The target is a DUF4188 domain-containing protein from Streptomyces, and the sequence used here may be just one domain of it. The binding site brings together a helix, a neighbouring strand, a stretch of loop and short helix near the C-terminus, and the first few residues of the chain.

Target sequence: MARIEQGRVNVDTGHGFVLFLVGMRINYLWKVHKWWPAFTAMPKLLVELGEDPELGLLGSRMSRRGRTITVVQYWRSAEHIEDFSKSREHRHRSYWKWFNRAVGSDGDVGIWHELYHVRPGSYEARYINMPEFGLGAAFGAEPGRRAEPE

The binder is a 124-residue nanobody, numbered sequentially along the chain rather than by an antibody scheme.

Starting nanobody: QVQLQESGGGLVQPGGSLRLSCAASGRIDSRSTMGWFRQAPGKGREFVASIRWRSGSTDYTDSVKGRFTISRDNAKNTMYLQMNNLKPEDTATYYCARKPFYIEGDWELFYSHWGQGTQVTVSS

A model of the two together, with the target as the first chain:
């Protein structure tokens, strides 16, 4: 059982950020050769991005519900995502080639993404009896400024 | 590039204790999570425990909760696993590993750097 931070924890990121959601739906589970390479490559990609803070990925959560896999990503900025996209051929050539083939052929894999620009102060993250999690964990939150009553 | 070296393994009787150490060759980034995994013969490598380097926040697999304690000494770039009340089922090669930043969960594919392993054998 993960250690739980008792009580209420608030997060102050100090600046804006980008919430980037990337998802994949496995349309045919029995066709393992179609989706397994993408499924196993994503963790490695996240690790490679995280090794270099200049690439701008601050943290990530990967979850699965049924056939759908969602990767929640906290980025410093949208420009960092764009810069990563421009260089992706050199870092993820085999993964990208496989992924494009799977998406573009028989509908074996669905893909989607949503990008949200989050301005300073335009968010609220509170954790009650939670381990380190989500936005707070990605930004290395210390006990933040307490939300004051209005 | 950080290199990891485990030590402290050995042979112990059921109910005994061992303390494993994992020394890093350089400073461990505060964003990292350090973890212990183990692999019994003929089985896959499984998560045992982890510690967030900056905060000291810990997590354990259910089978070791209450018996194992992970800790770290930030100044020495060293992580520890105190293993108490050892059982034959704990027999395995124990590996330390590093996850470079926050990725929720302790799937082994999230860990980028691995030690060589140290053998723990629990036998009468």
């Amino acid at each position: 059982m993960a250690r739980i931070e008792q009580g209420r924890v608030n997060v102050d990121t100090g600046h804006g950020f980008v919430l980037f959601l990337v998802g994949m739906r496995i349309n045919y589970l029995w066709k393992v050769h179609k989706w397994w390479p993408a499924f196993t490559a994503m963790p490695k990609l996240l690790v490679e991005l995280g090794e270099d803070p200049e690439l701008g990925l601050l943290g990530s959560r990967m979850s699965r519900r049924g056939r759908t896999i969602t990767v929640v990503q906290y980025w410093r900025s949208a420009e960092h995502i764009e810069d990563f996209s421009k260089s992706r051929e050199h870092r993820h050539r085999s993964y990208w080639k496989w992924f494009n083939r799977a998406v573009g052929s028989d509908g074996d894999v669905g893909i989607w993404h949503e990008l949200y620009h989050v301005r300073p102060g335009s968010y609220e993250a509170r954790y009650i009896n939670m381990p380190e999690f989500g936005l707070g964990a990605a930004f290395g939150a210390e006990p933040g400024r307490r939300a004051e009553p209005e | 590039q950080v290199q990891l070296q485990e030590s402290g393994g050995g042979l112990v009787q059921p109910g005994g204790s061992l303390r494993l150490s994992c020394a890093a060759s350089g400073r461990i980034d505060s964003r990292s999570t350090m973890g212990w995994f183990r692999q019994a013969p003929g089985k896959g490598r499984e998560f045992v425990a982890s510690i967030r380097w900056r905060s000291g926040s810990t997590d354990y697999t259910d089978s070791v909760k209450g018996r194992f304690t992970i800790s770290r000494d930030n100044a020495k770039n060293t992580m520890y696993l105190q293993m108490n009340n050892l059982k034959p089922e704990d027999t395995a090669t124990y590996y330390c590993a590093r996850k470079p930043f926050y990725i929720e969960g302790d799937w082994e594919l999230f860990y980028s750097h691995w030690g060589q392993g140290t053998q723990v054998t629990v036998s009468s």

Every structure and every effect on binding below is a computed estimate, presumably reasonable but never measured. Each step makes one or two mutations in the parent, meaning the best design so far, and compares the variant with it.

## Step 1: T58F and R98K

Together, T58F and R98K are likely to be strongly detrimental to binding, relative to the parent. In the parent, Thr58 of CDR2 makes a backbone-to-backbone hydrogen bond with the target's Arg3, and Arg98 of CDR3 forms a salt bridge with the target's Glu51. The variant has no reliable bound structure to inspect, and this step alone cannot separate the two mutations. Neither is kept.

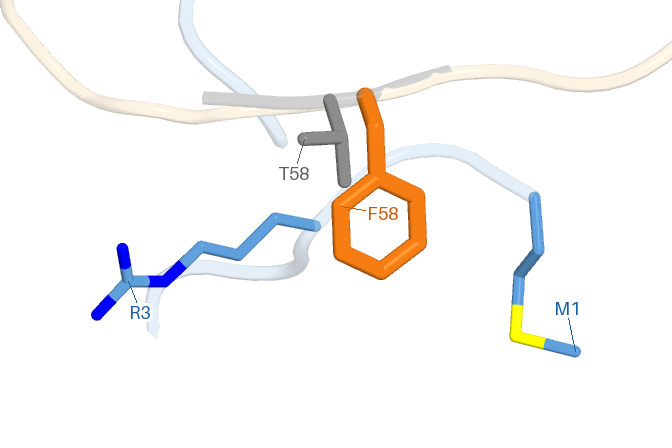
T58F beside the target's Met1 and Arg3, with the old side chain gray, the new one orange and the target's residues blue. Throughout, dashed lines are the polar contacts of just the one model drawn; some don't hold up in repeat predictions, and the text doesn't count them.

## Step 2: R98K

The predicted effect of R98K alone on affinity is strongly detrimental. The model again cannot place the nanobody with confidence, so this mutation is enough to account for step 1. Lysine keeps the positive charge, but it is shorter and lacks arginine's flat guanidinium group, which can meet both oxygens of a carboxylate. The bridge to the target's Glu51 probably depends on that reach and geometry. The parent stays.

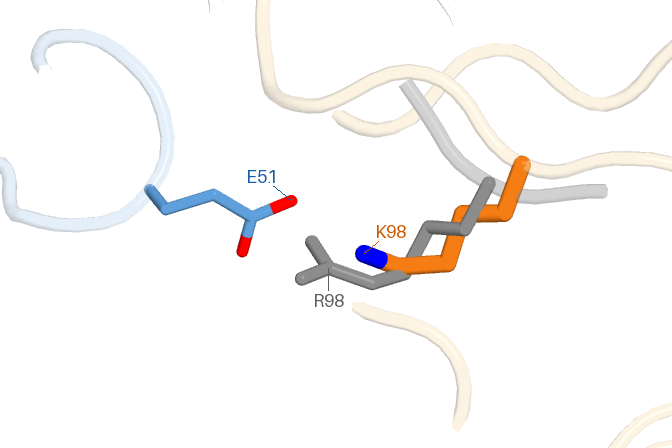
R98K beside the target's Glu51.

## Step 3: F110E

F110E is predicted to be a large regression from the parent, and is dropped. Phe110 in CDR3 rests against Pro43 of the target's helix, whereas the variant finds no dependable binding position. Aromatic rings stack well on proline. Glutamate presumably gives up that fit and brings a charge that is costly to strip of water.

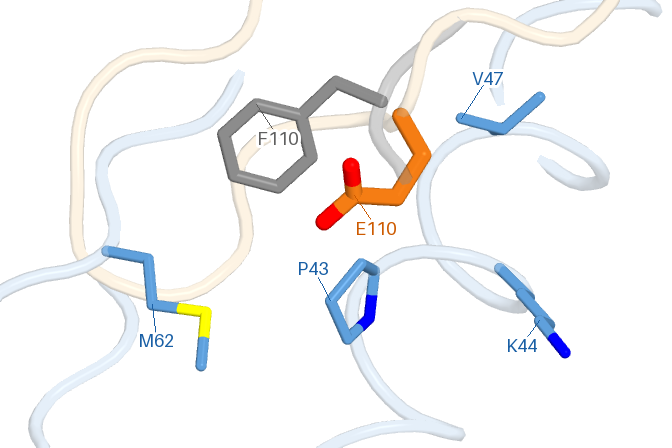
F110E, with the variant laid onto the earlier design's pose, near the target's Pro43, Lys44, Val47 and Met62.

## Step 4: R98K and I103T

Here R98K with I103T sharply lowers predicted binding, and the parent stands. Ile103 in CDR3 makes a hydrophobic contact with the target's Leu46, which a smaller, polar threonine might weaken. But no trustworthy complex emerges, just as with R98K alone, so we learn little about position 103.

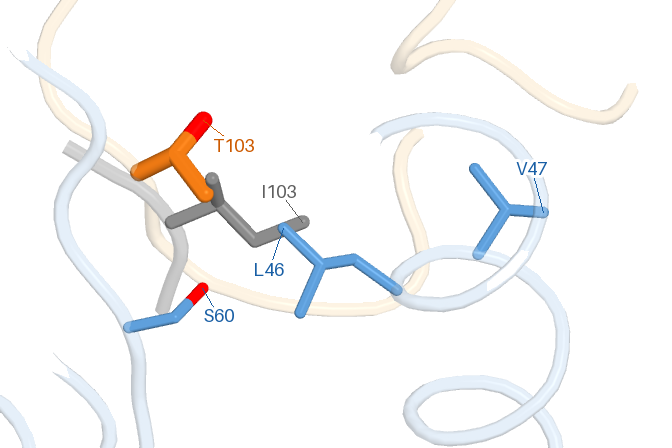
I103T near the target's Leu46, Val47 and Ser60.

## Step 5: F110L

F110L is likely to be much worse for binding than the parent, and is set aside. Leucine keeps the position hydrophobic, yet the bound arrangement becomes uncertain, as it does with glutamate. This suggests that greasiness is not enough opposite the target's Pro43, and that the size or flat face of phenylalanine matters.

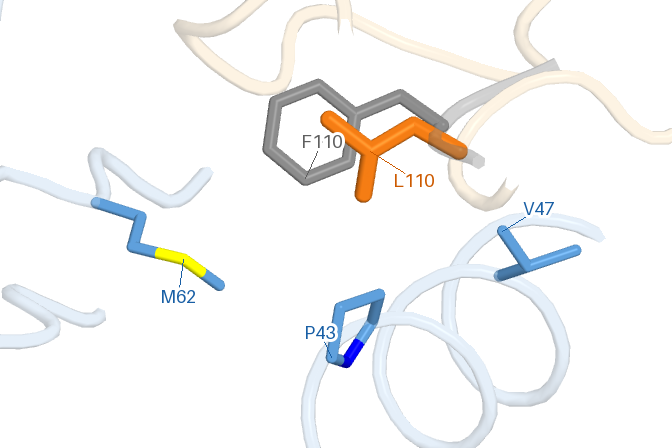
F110L near the target's Pro43, Val47 and Met62.

## Step 6: P100S and F110M

The expected effect of P100S with F110M on affinity is a large loss. Pro100 in CDR3 lies against the target's Val47, Gly50 and Glu51. Serine removes a ring that both fills space and restrains the backbone, while methionine removes the aromatic ring facing the target's Pro43. Either could explain why the variant has no settled position on the target, and neither goes forward.

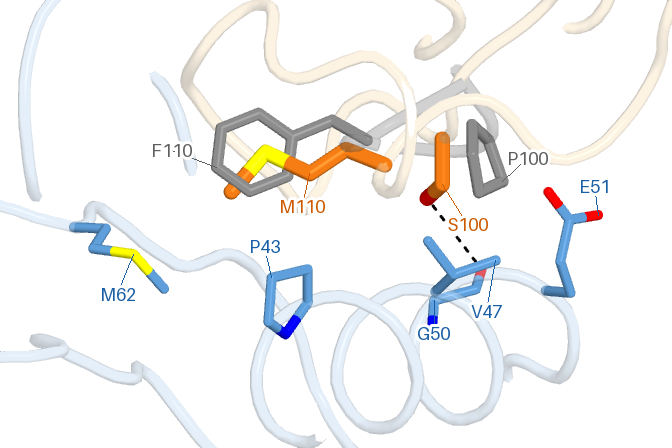
P100S and F110M near the target's Pro43, Val47, Gly50 and Glu51.

## Step 7: R52K and L109Y

R52K with L109Y is a large predicted step down from the parent, and both are dropped. Arg52 in CDR2 lies against the target's Glu132, forms a salt bridge with it, and hydrogen-bonds to the backbone of the target's Ala137. Leu109 in CDR3 touches the target's Thr40 and Pro43. Lysine may not serve both of arginine's partners, or tyrosine may crowd the helix. Without a credible complex, we cannot say which.

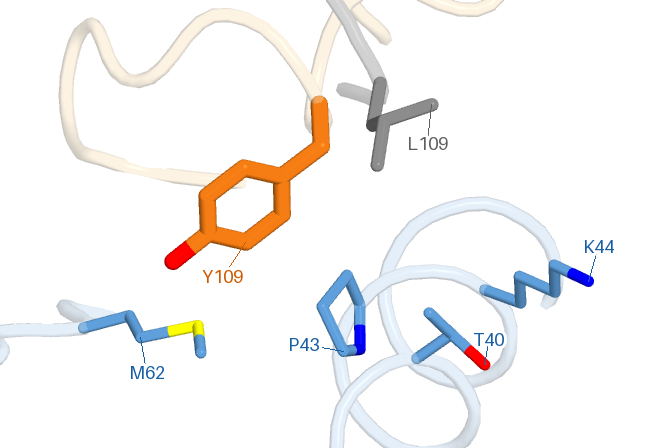
L109Y near the target's Thr40, Pro43 and Lys44.

## Step 8: R31Y

Here R31Y greatly weakens predicted binding, so the parent is retained. Arg31 in CDR1 hydrogen-bonds to the backbone of the target's Gly50 and leans on its Pro53. With tyrosine, the model reaches no firm placement. A long, flexible, positive side chain plausibly suits this spot near the end of the helix better than a stiff ring does.

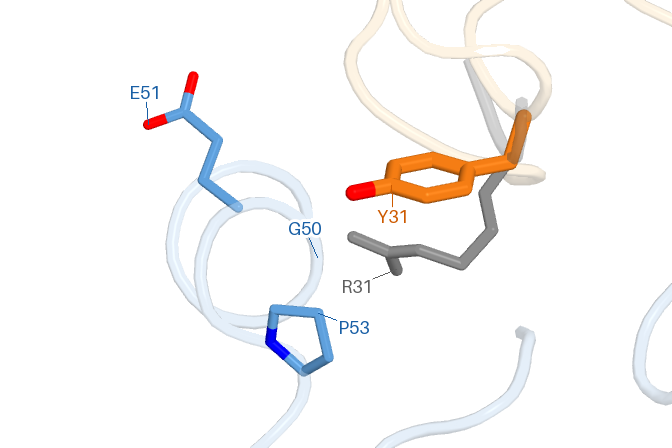
R31Y near the target's Gly50, Glu51 and Pro53.

## Step 9: R52K and I103L

Relative to the parent, R52K with I103L is likely to harm binding severely. The parent's links from Arg52 to the target's Glu132 and Ala137, and from Ile103 to its Leu46, give way to an unresolved complex. R52K is common to this step and step 7, which makes it a suspect. It is not tested alone, however, and leucine's different branching could also matter. Both mutations are discarded.

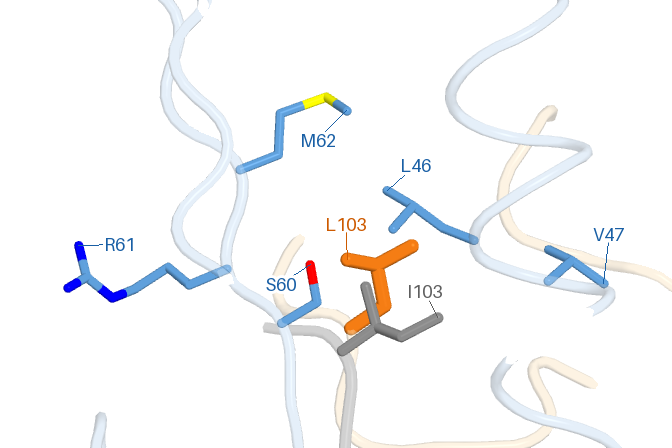
I103L near the target's Leu46, Val47 and Ser60.

## Step 10: S112N

For S112N, the predicted effect on affinity is detrimental. Like serine, Asn112 in CDR3 hydrogen-bonds to the target's Glu51, and it adds a contact with the target's Val47. Elsewhere in the loop, though, Tyr102 loses its contact with the target's Arg61. The larger side chain may shift CDR3 a little, which is a reason to look beyond the mutated residue. The parent is unchanged.

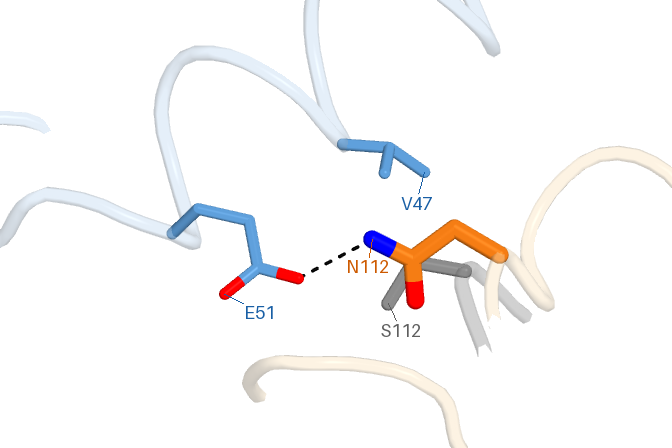
S112N beside the target's Val47 and Glu51.

## Step 11: P100D

P100D is expected to fall far behind the parent, and is not kept. Where proline sits against the target's Val47, Gly50 and Glu51, aspartate leaves no convincing bound structure. Losing proline's rigid, nonpolar ring is a likely cause, and a negative charge next to the target's Glu51 may add to the damage.

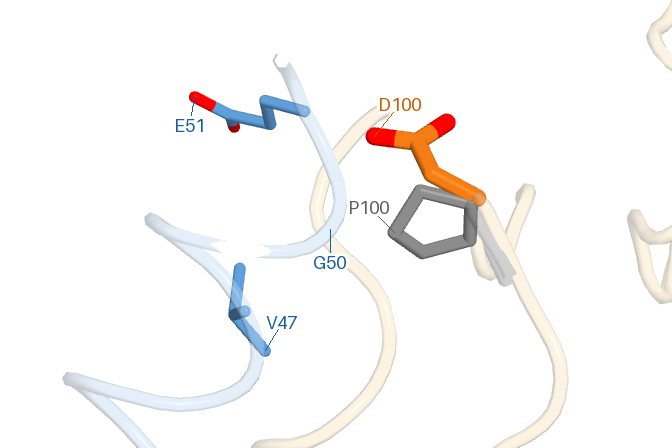
P100D near the target's Val47, Gly50 and Glu51.

## Step 12: T58F and D106N

Here T58F with D106N raises predicted binding, and the variant becomes the parent. Phe58 keeps the backbone hydrogen bond to the target's Arg3 and now also rests against that residue, as aromatic rings often do with arginine. Meanwhile the binder's Arg52 loses its close packing against the target's Glu132 but keeps the salt bridge.

Position 106 in CDR3 has no lasting target contact before or after, though removing its charge could act indirectly. The new ring contact is a tempting explanation, but the credit belongs to the pair. The result does support reading step 1 as the work of R98K.

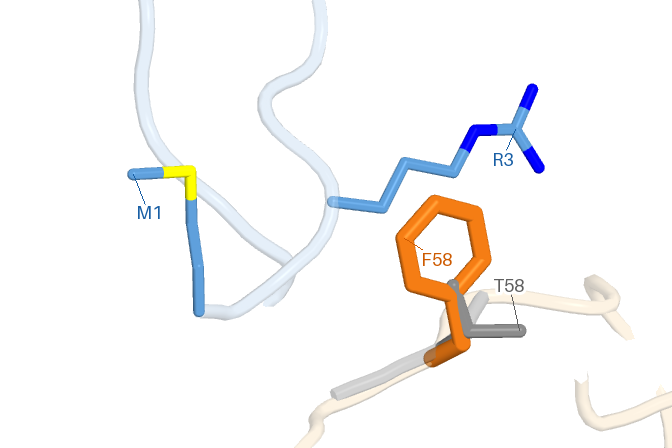
T58F beside the target's Met1 and Arg3.

## Step 13: F101I

F101I is likely to benefit binding relative to the new parent, and is carried forward with T58F and D106N. Phe101 in CDR3 touches the target's Leu46, Gly50, Leu57, Leu58 and Gly59, while isoleucine retains only Gly50 and Leu57. The contacts alone do not explain the gain. Perhaps a compact, branched side chain fits more easily between helix and strand, or steadies the loop.

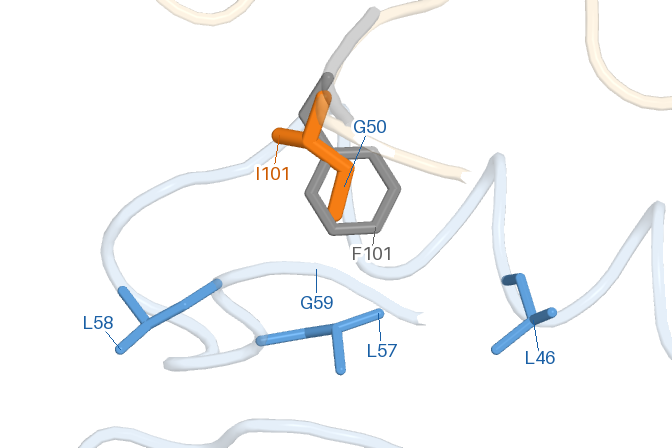
F101I among the target's Leu46, Gly50, Leu57, Leu58 and Gly59.

## Step 14: R54K and S112N

Little or no effect on affinity is expected from R54K with S112N, and the parent stays. Arg54 in CDR2 lies against the target's Gly140 and hydrogen-bonds to its backbone, whereas lysine only grazes the target's Gly140 and Glu142. Asn112 again bonds to the target's Glu51 and touches its Val47.

Unless the two mutations offset each other, the Arg54 bond contributes little. This parent already lacks the contact between its Tyr102 and the target's Arg61, which may be why S112N shows no obvious cost here.

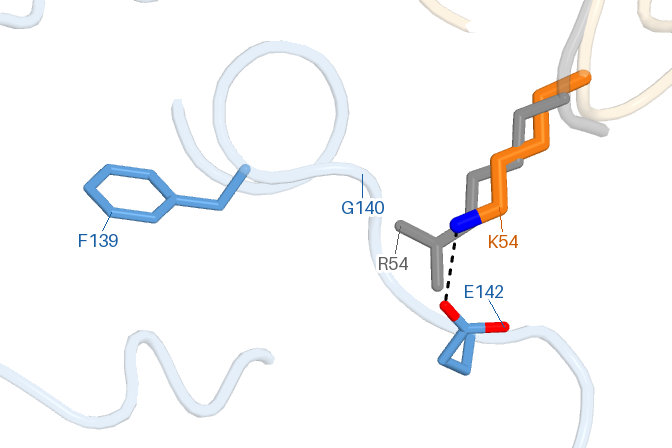
R54K near the target's Phe139, Gly140 and Glu142.

## Step 15: E104D and S112N

E104D with S112N is predicted to be about level with the parent, and is not adopted. Glu104 in CDR3 makes a backbone-to-backbone hydrogen bond with the target's Ser60 and touches its Arg61 and Phe133. The shorter aspartate keeps the bond and Arg61 but no longer reaches Phe133, while Asn112 behaves as before. A main-chain bond does not depend directly on side-chain length, which may explain the tolerance.

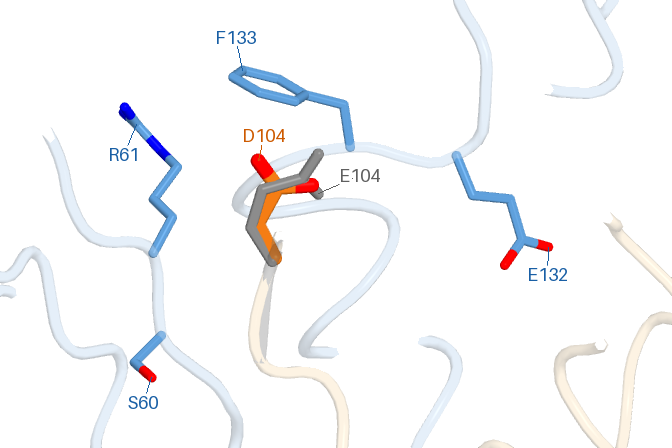
E104D near the target's Ser60, Arg61 and Phe133.

## Step 16: P100N

Here P100N lowers predicted binding by a wide margin, and is rejected. This time there is a complex to read. Asn100 still touches the target's Gly50 and Glu51 and gains a hydrogen bond to the Gly50 backbone, but it loses the target's Val47. As with the serine and aspartate variants, a polar side chain seems a poor substitute for proline's nonpolar contact and stiffness, even with a new hydrogen bond.

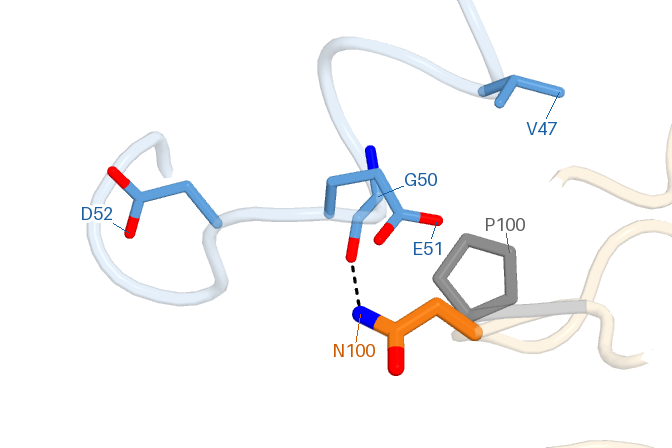
P100N near the target's Val47, Gly50 and Glu51.

## Step 17: S55N

S55N is likely to be neutral for binding, so the parent remains. Asn55 in CDR2 preserves serine's hydrogen bond to the target's Glu132 but not its contact with the target's Pro143. The binder's Ser57 also comes away from Glu132. These light contacts appear dispensable while the hydrogen bond holds.

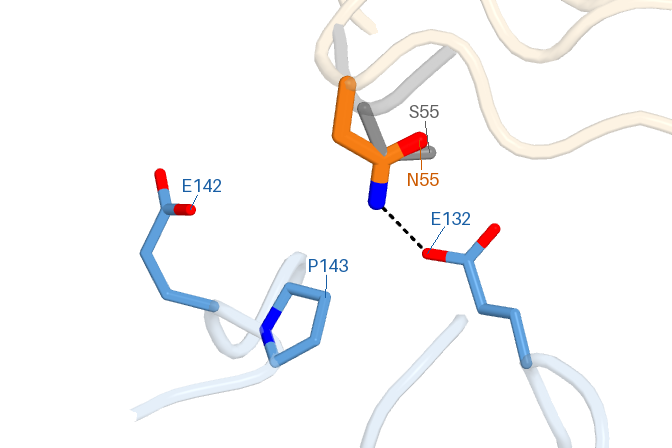
S55N near the target's Glu132, Glu142 and Pro143.

## The final design

The best design is the one from step 13, carrying T58F, F101I and D106N. It is predicted to bind far better than the starting nanobody, although its modelled interface is only moderately confident.

Final nanobody: QVQLQESGGGLVQPGGSLRLSCAASGRIDSRSTMGWFRQAPGKGREFVASIRWRSGSFDYTDSVKGRFTISRDNAKNTMYLQMNNLKPEDTATYYCARKPIYIEGNWELFYSHWGQGTQVTVSS

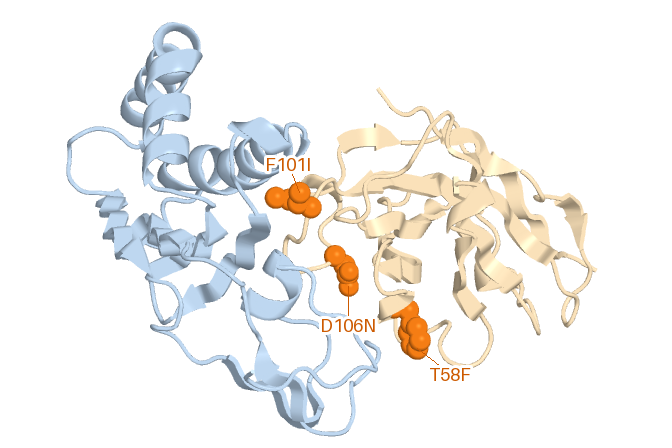
The whole final complex, with the target pale blue, the binder pale orange and the side chains that differ from the start as orange spheres.

## What this target wants from a binder

Along the target's helix, the predictions favor keeping a precise set of side chains: arginine at binder position 98 for Glu51, proline at 100 against Val47 and Gly50, and phenylalanine at 110 on Pro43. They also prefer arginine to tyrosine at 31, beside the target's Pro53, and isoleucine to phenylalanine at 101, against its Gly50 and Leu57.

At the target's N-terminus, they favor phenylalanine at binder position 58 against Arg3, though only as tested with asparagine at 106. Around the target's Glu132, Arg52 is the cautious choice, with a small hydrogen-bonding residue at 55. The binder's Ile103 and Leu109 are also prudent to keep, but neither is changed in isolation. Its Tyr102, which spans the target's strand and C-terminal stretch, and Trp107, on the helix, look important from their contacts but are untested.

Binder positions 54, 55 and 104 appear to tolerate conservative changes, without gain, and serine is the safer choice at 112. Above all, the predictions argue against lysine at 98, polar residues at 100, and giving up the aromatic ring at 110.